User: How does this starting minibinder sit on its target, a NUDIX hydrolase from Bacilli?

Target: MSVYATHFGVYGVHFRARKLLCIHKNTGPYKNRFDLPGGSQKQSESLIDTLKREVMEETGYSVINYAKVRCYDAFVKRNDKTVHHVFVLYDMEVGQRKELHLELENEENDSLGCSLVDLHDLTKDNASPVILKLLQEIKNEFADSVLNASSYENWVVKEK

Starting design: MKSYDRYLLHIEYEVDGEPRSHIIYFENDPNDKDDAYDEIKAVAEVFKKHYGKDVTIKIEKLEN

Backbone model:
Amino acid sequence: MSVYATHFGVYGVHFRARKLLCIHKNTGPYKNRFDLPGGSQKQSESLIDTLKREVMEETGYSVINYAKVRCYDAFVKRNDKTVHHVFVLYDMEVGQRKELHLELENEENDSLGCSLVDLHDLTKDNASPVILKLLQEIKNEFADSVLNASSYENWVVKEK
Amino acid sequence: MKSYDRYLLHIEYEVDGEPRSHIIYFENDPNDKDDAYDEIKAVAEVFKKHYGKDVTIKIEKLEN
């Protein structure tokens, strides 16, 4: 029996000093990989509402500008499960990182934290399909093929 | 504030004979009326590309 699910998410692209703002996933099929800050809509959220909320929750940055909306997708297959991941990207600018007295407390979320990562350090082994599509877009390789869905036939959920 | 136009994008298709549907909410920024159109178009094109004429896509403008 095959299982099929569609996941729709909204993600932000921010560069600082030629490094990409990433989060590190601690759950889900992209566990132990870098991903973009973002996630799924909540009820009554616009795409921009979702972007602002997820970026603040995962990184502590406020989104102060956004542009260049585009949507891509990937098919991620593991065993008898197929996930069709549809993801919207925005280029974004962020404000100062929120510094709160609560930063001394552990707060659980879907990530291991955020970091700025050099693009050369992002690989098929350590990055999510979302980031890998972004890398394809940046290289401008196969311009028509950037719009094609990425396909991952034997996806491995990393344990470390 | 009640100046925003609001939309639902309805997407319906089948996978292996099982119906699937999604409803995605959009708002039109009063200062940039093209944002919602660009967002709707970007998302709709992904589903059209994969499902072709087997996908039904409808845009519903919300009242108020």
């Amino acid at each position: 029996m095959s299982v099929y699910a569609t996941h729709f998410g909204v993600y932000g692209v921010h560069f600082r000093a030629r490094k990409l703002l990433c989060i590190h996933k601690n759950t889900g099929p992209y566990k132990n990989r870098f991903d973009l800050p973002g996630g799924s809509q909540k009820q009554s959220e616009s795409l921009i509402d979702t972007l602002k909320r997820e970026v603040m929750e995962e990184t502590g940055y406020s989104v102060i500008n956004y542009a260049k909306v585009r949507c891509y997708d990937a098919f991620v297959k593991r065993n008898d499960k197929t996930v069709h991941h549809v993801f919207v990207l925005y280029d974004m600018e962020v404000g100062q990182r929120k510094e709160l007295h609560l930063e001394l407390e552990n707060e659980e979320n879907d990530s291991l934290g955020c970091s700025l990562v050099d693009l050369h350090d992002l690989t098929k082994d350590n990055a999510s399909p979302v980031i890998l599509k972004l890398l394809q877009e940046i290289k401008n390789e196969f311009a028509d093929s950037v719009l094609n869905a990425s396909s991952y036939e034997n996806w491995v959920v990393k344990e470390k | 504030m009640k100046s925003y136009d609001r939309y639902l994008l309805h997407i319906e298709y089948e996978v292996d004979g099982e119906p699937r549907s999604h409803i995605i909410y959009f708002e039109n920024d009063p200062n940039d009326k093209d944002d919602a159109y660009d967002e709707i178009k970007a998302v709709a094109e992904v589903f059209k590309k994969h499902y072709g004429k087997d996908v039904t896509i409808k845009i519903e403008k919300l009242e108020n």

Expert: It uses two strands and a helix. The strands run past target Tyr4, Thr6 and Phe8 to Gln41 and Ser44 through Leu47. On the helix, binder Glu39 hydrogen-bonds to target Tyr90, while binder Val43, Val46 and Phe47 rest against the target's sheet. All structures and binding effects here are computational predictions, not measurements.

User: What is the expected outcome of changing binder tyrosine 25 to glycine, glutamate 27 to lysine, aspartate 38 to lysine and phenylalanine 47 to isoleucine?

Expert: Binding is predicted to be greatly impaired relative to the start, with no reliable pose. Binder Tyr25 originally lies against target Ser44, Glu45 and Ser46, its backbone hydrogen-bonding to target Gln41. Glycine may loosen that strand, though any of the four substitutions could contribute.

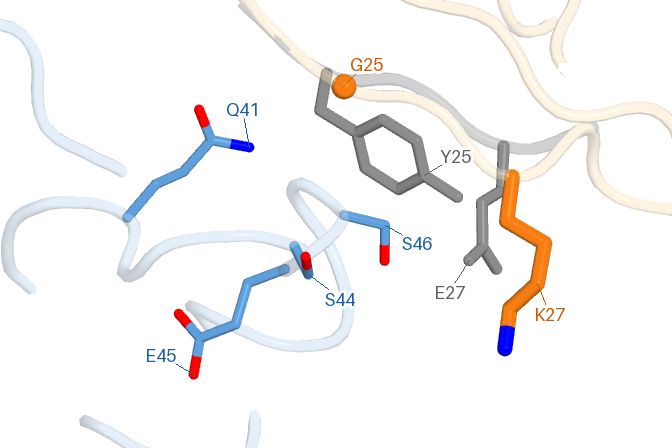
Tyrosine 25 to glycine and glutamate 27 to lysine, overlaid on the earlier pose, with old side chains gray, new ones orange and target Gln41, Ser44, Glu45 and Ser46 blue. Each close-up shows one of several predicted models, with close polar atoms joined by dashes; the discussion ignores those that don't recur across predictions.

User: Does a mutant with arginine 20 to leucine, aspartate 29 to glutamate and glutamate 39 to aspartate gain or lose affinity?

Expert: It loses much of its predicted affinity. Binder Leu20 still touches target Tyr4 but lacks arginine's hydrogen bond to its backbone, and binder position 29 has no steady contact either way. The shorter binder Asp39 still bonds to target Tyr90 but stops packing against it. Helix contacts with target Arg70, Tyr72 and Asn148 are lost as others form with His84, suggesting a shifted helix.

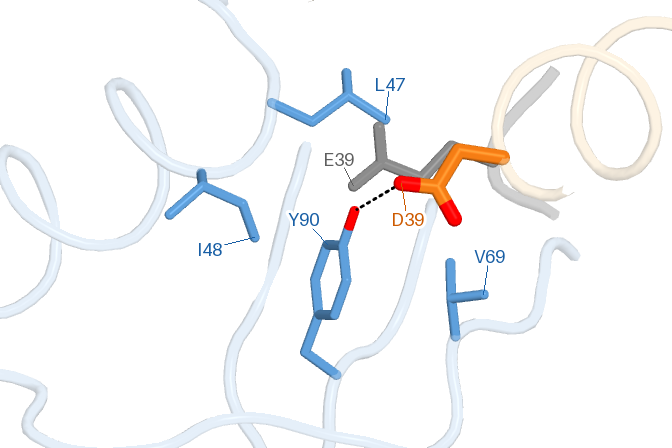
Glutamate 39 to aspartate, beside target Leu47, Val69 and Tyr90.

User: Does glutamate 39 to phenylalanine alone make a weaker binder?

Expert: Yes, far weaker in the prediction, and its placement is uncertain. Glutamate fits against target Leu47, Val69 and Tyr90. Phenylalanine cannot keep the hydrogen bond to that tyrosine and may be too bulky.

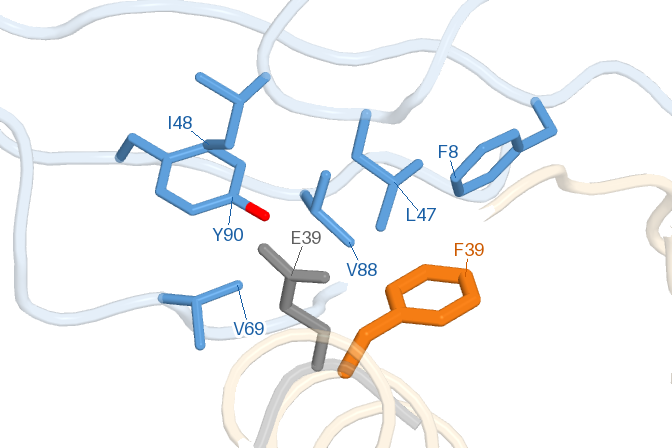
Glutamate 39 to phenylalanine, among target Phe8, Leu47, Val69 and Tyr90.

User: Is binding preserved, improved or reduced following phenylalanine 26 to tyrosine, glutamate 39 to glutamine and tyrosine 51 to leucine?

Expert: Predicted binding is sharply reduced, without a dependable pose. Leucine cannot reproduce binder Tyr51's hydrogen bond to target Tyr4, and the other substitutions alter polarity beside target Leu47. Their effects cannot be separated.

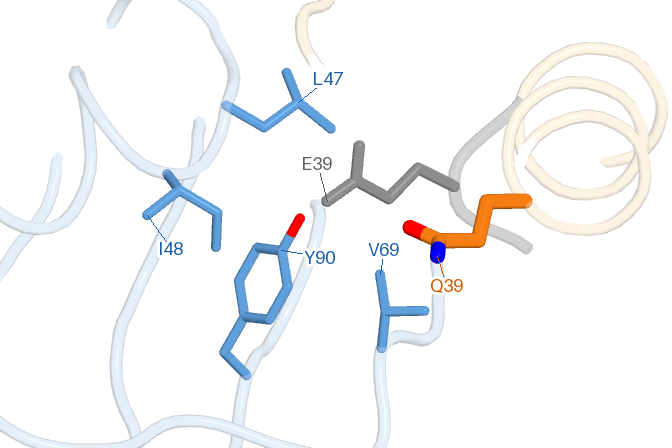
Glutamate 39 to glutamine, overlaid on the earlier pose near target Leu47, Val69 and Tyr90.

User: Can valine 43 to tyrosine out-bind the best design so far?

Expert: No, it is predicted to fall far short. Binder Val43 sits against target Phe8, where a large ring with a hydroxyl probably lacks room, though the mutant's pose is too uncertain to confirm that.

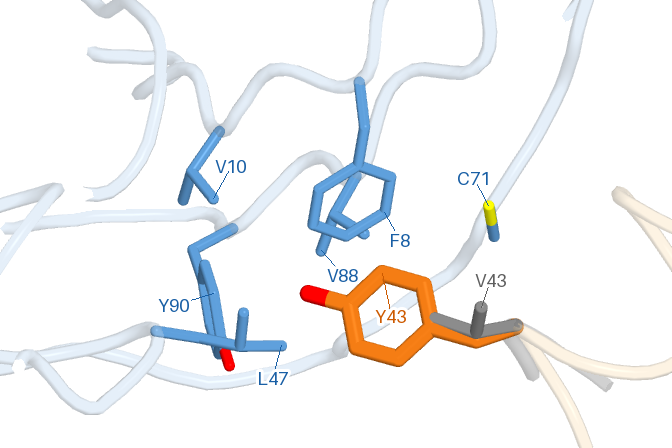
Valine 43 to tyrosine, overlaid on the earlier pose near target Phe8, Cys71 and Val88.

User: What should I expect from valine 46 to leucine?

Expert: Severely impaired binding is expected, with no clear docking arrangement. Binder Val46 nestles among target Cys71, Tyr72, Asp73 and Val86. Leucine is also hydrophobic, so its extra size is the likely problem.

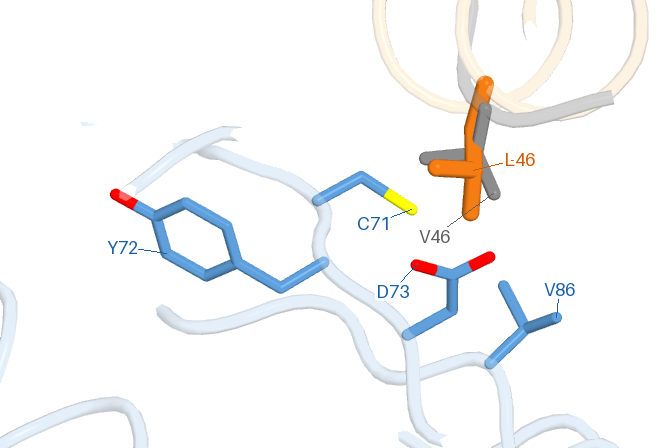
Valine 46 to leucine, among target Cys71, Tyr72, Asp73 and Val86.

User: Is affinity gained or lost with aspartate 16 to isoleucine, tyrosine 25 to valine, valine 46 to isoleucine and lysine 49 to threonine?

Expert: A large loss is predicted, and the new contacts are unresolved. The mutant removes binder Tyr25's ring, enlarges binder Val46 and replaces the lysine that hydrogen-bonds to target Leu147 and Asn148. Each could matter.

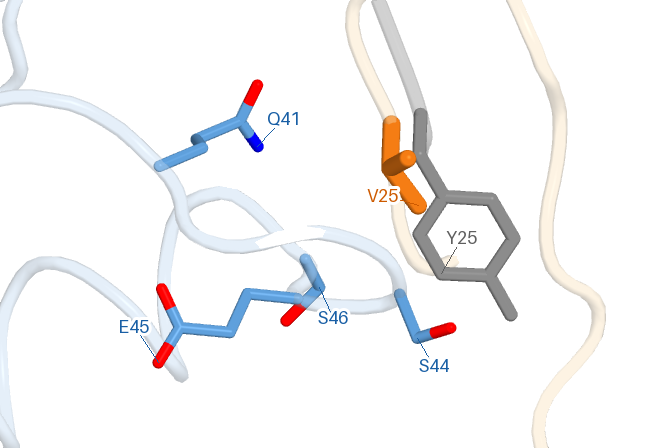
Tyrosine 25 to valine, beside target Gln41, Ser44, Glu45 and Ser46.

User: Does tyrosine 13 to glutamate weaken the binder?

Expert: No, it is predicted to be stronger, and replaces the start as the best design so far. Binder Tyr13 hydrogen-bonds to target Thr6, which glutamate only grazes, so local contacts do not explain the gain. Elsewhere, binder Asp32 gains a hydrogen bond to target Tyr66, while binder Lys49 loses its bond to target Asn148.

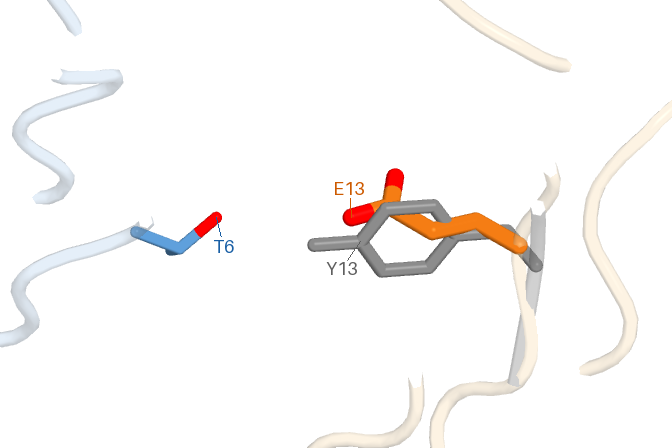
Tyrosine 13 to glutamate, beside target Thr6.

User: With binder Glu13 carried forward, is binding preserved, improved or reduced by glutamate 27 to serine, aspartate 32 to lysine, aspartate 34 to glutamate and valine 43 to isoleucine?

Expert: Computed binding is greatly reduced, and the mutant cannot be placed reliably. Replacing binder Asp32 may break its bond to target Tyr66, and isoleucine may crowd target Phe8, but neither is tested alone.

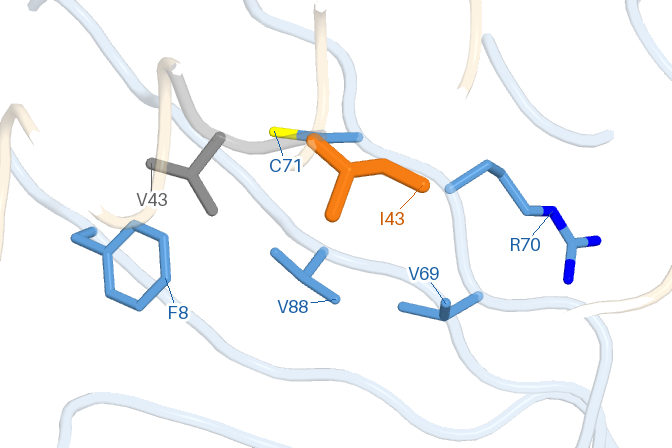
Valine 43 to isoleucine, near target Phe8, Cys71 and Val88.

User: Can a mutant with aspartate 32 to serine, aspartate 38 to tyrosine and glutamate 39 to histidine beat the best design so far?

Expert: No, its predicted binding falls far short, with a doubtful pose. It replaces the hydrogen-bond partners of target Tyr66 and Tyr90, plausibly disturbing both, and adds bulk where binder Asp38 only brushes target Val69.

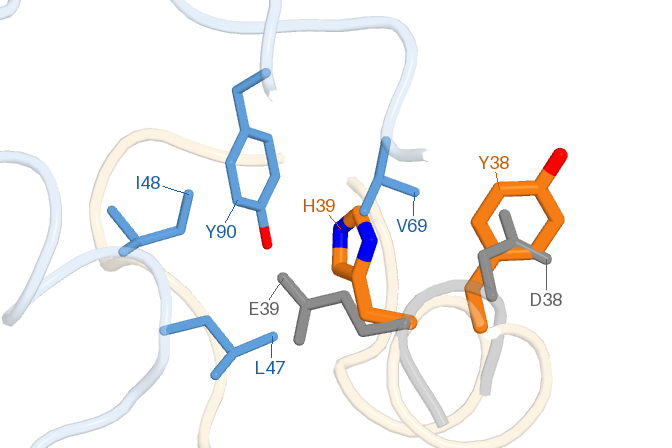
Glutamate 39 to histidine and aspartate 38 to tyrosine, overlaid on the earlier pose near target Leu47, Val69 and Tyr90.

User: What is expected for tyrosine 25 to lysine, glutamate 27 to glutamine and lysine 49 to aspartate?

Expert: Heavily impaired binding is expected, with no trustworthy contacts to inspect. Glutamine removes a negative charge near target Asp49. Any relief may be outweighed by losing binder Tyr25's ring and binder Lys49's hydrogen bond to the target Leu147 backbone.

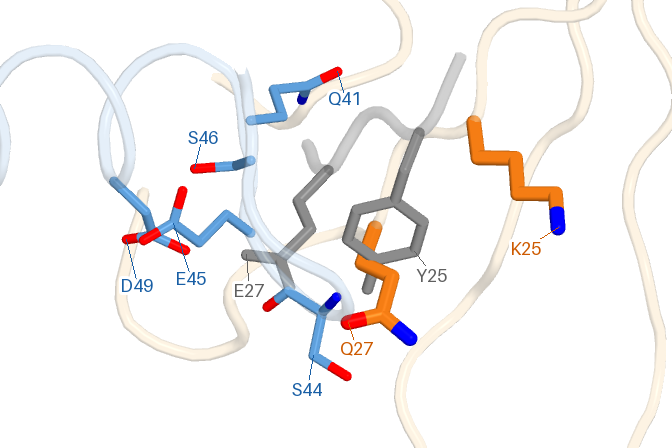
Tyrosine 25 to lysine and glutamate 27 to glutamine, near target Gln41, Ser46 and Asp49.

User: Does affinity rise or fall with tyrosine 25 to serine, lysine 33 to glutamine, glutamate 39 to tyrosine and phenylalanine 47 to valine?

Expert: Predicted affinity falls steeply, and the binding mode is unclear. The mutant removes rings that touch target Ser44, Glu45 and Val86, and changes the hydrogen-bond partners of target Asn65 and Tyr90. No single cause stands out.

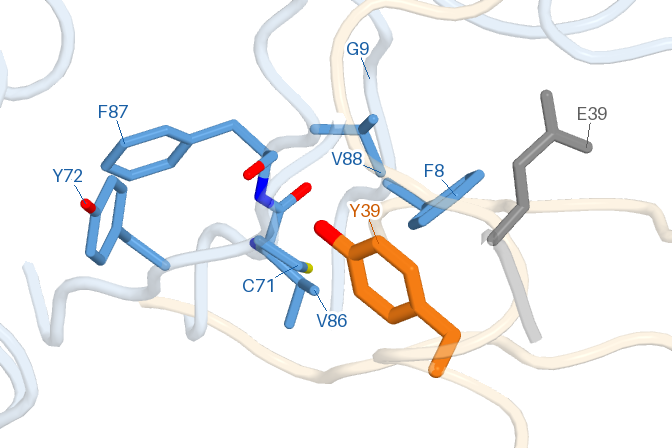
Glutamate 39 to tyrosine, overlaid on the earlier pose near target Phe8, Cys71 and Val88.

User: Does valine 46 to isoleucine by itself make a weaker binder?

Expert: Yes, it is modelled as much weaker. Isoleucine keeps valine's contacts with target Cys71, Tyr72 and Asp73 but loses target Val86. Together with the leucine result, this suggests a site where even one extra carbon spoils the fit.

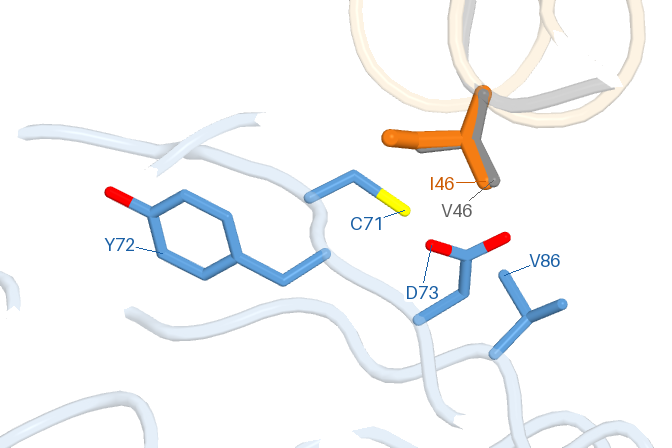
Valine 46 to isoleucine, among target Cys71, Tyr72, Asp73 and Val86.

User: Is binding preserved, improved or reduced following isoleucine 24 to leucine, tyrosine 25 to aspartate, aspartate 38 to methionine and glutamate 39 to lysine?

Expert: Predicted binding is greatly reduced, and no convincing pose emerges. Aspartate puts a negative charge where binder Tyr25 meets target Glu45, lysine reverses the charge facing target Tyr90, and leucine reshapes the side chain against target Phe8. Any of these could hurt.

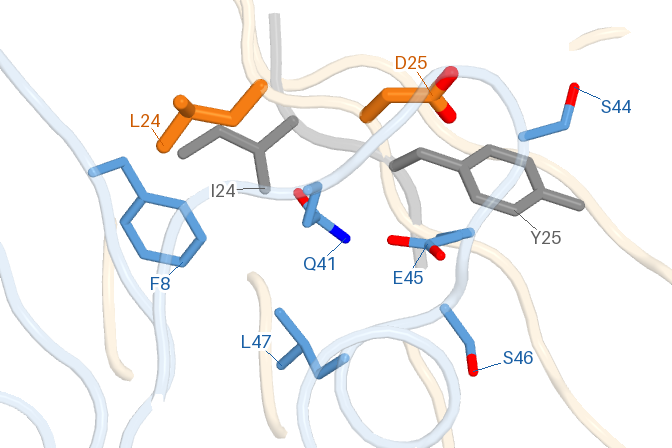
Tyrosine 25 to aspartate and isoleucine 24 to leucine, near target Phe8, Gln41, Glu45 and Leu47.

User: Can glutamate 13 to tyrosine, arginine 20 to tyrosine, lysine 49 to arginine and histidine 50 to alanine together out-bind the best design so far?

Expert: Yes, in the prediction they can, and all four substitutions carry forward. Binder Tyr13 regains its bond to target Thr6. Binder Tyr20 lies against target Tyr4 without arginine's hydrogen bond, while binder Arg49 keeps the bond to target Leu147's backbone and adds packing there.

Binder Ala50 gives up histidine's bond to target Asp73 and its contact with target Ala149. The smaller residue may leave room for binder Tyr51, which now touches and hydrogen-bonds to target His84, but the gain belongs to the combination.

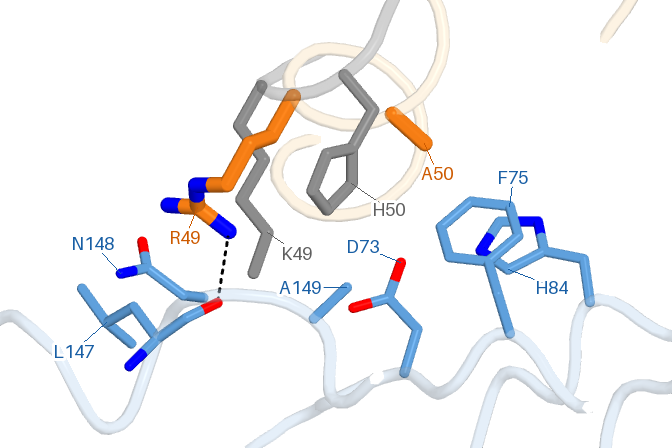
Histidine 50 to alanine and lysine 49 to arginine, near target Asp73, Phe75, His84 and Leu147.

User: What is the expected outcome of histidine 22 to leucine, glutamate 27 to arginine and alanine 42 to leucine?

Expert: Binding is expected to improve, and all three substitutions are kept. Binder Glu27 sits close to the like-charged target Asp49, whereas arginine forms a salt bridge with it and still touches target Ser46. That is a plausible source of the gain, though no mutant isolates it. Binder Leu42 rests on target Val69 instead of Arg70, and binder Leu22 keeps little of histidine's contact with target Thr6.

Elsewhere, binder Lys33 gains hydrogen bonds to target Asn65 and Tyr66, while binder Arg49 loses its bond to target Leu147, and binder Tyr25 and Glu39 shed some packing.

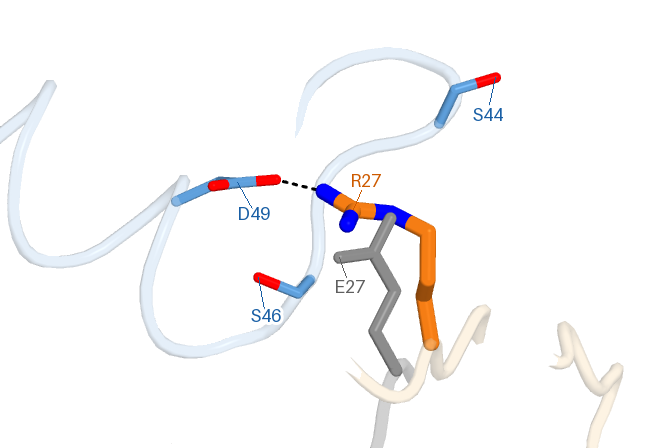
Glutamate 27 to arginine, beside target Ser44, Ser46 and Asp49.

User: Which design is best overall?

Expert: That last mutant, which has a confidently modelled interface and is predicted to bind far better than the start. It differs by binder Tyr20, Leu22, Arg27, Leu42, Arg49 and Ala50.

Final design: MKSYDRYLLHIEYEVDGEPYSLIIYFRNDPNDKDDAYDEIKLVAEVFKRAYGKDVTIKIEKLEN

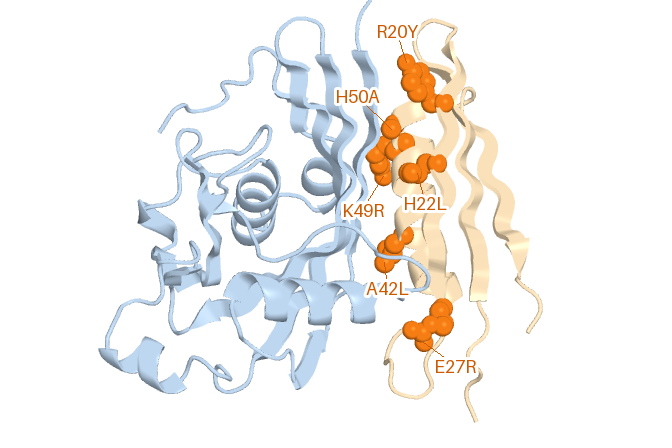
The whole final complex, with the target pale blue, the binder pale orange and side chains that differ from the start as orange spheres.

User: What does this target want from a binder?

Expert: The predictions favor a closely fitted helix: binder Glu39 bonding to target Tyr90, compact valines at binder positions 43 and 46 against the sheet, and the rings of binder Phe47 and Tyr51 by target His84. On the strands, they favor hydrophobic binder Ile24 and Phe26 against target Phe8 and Leu47, and aromatic binder Tyr25 along target Ser44 and Glu45. Within combinations, they also favor arginine at binder position 27 opposite target Asp49, and binder Tyr20, Leu42, Arg49 and Ala50.

They argue most directly against enlarging binder Val46 or putting a large ring at binder position 39 or 43. Every mutant replacing binder Glu39 or Tyr25 also fares far worse, although Tyr25 is never changed alone.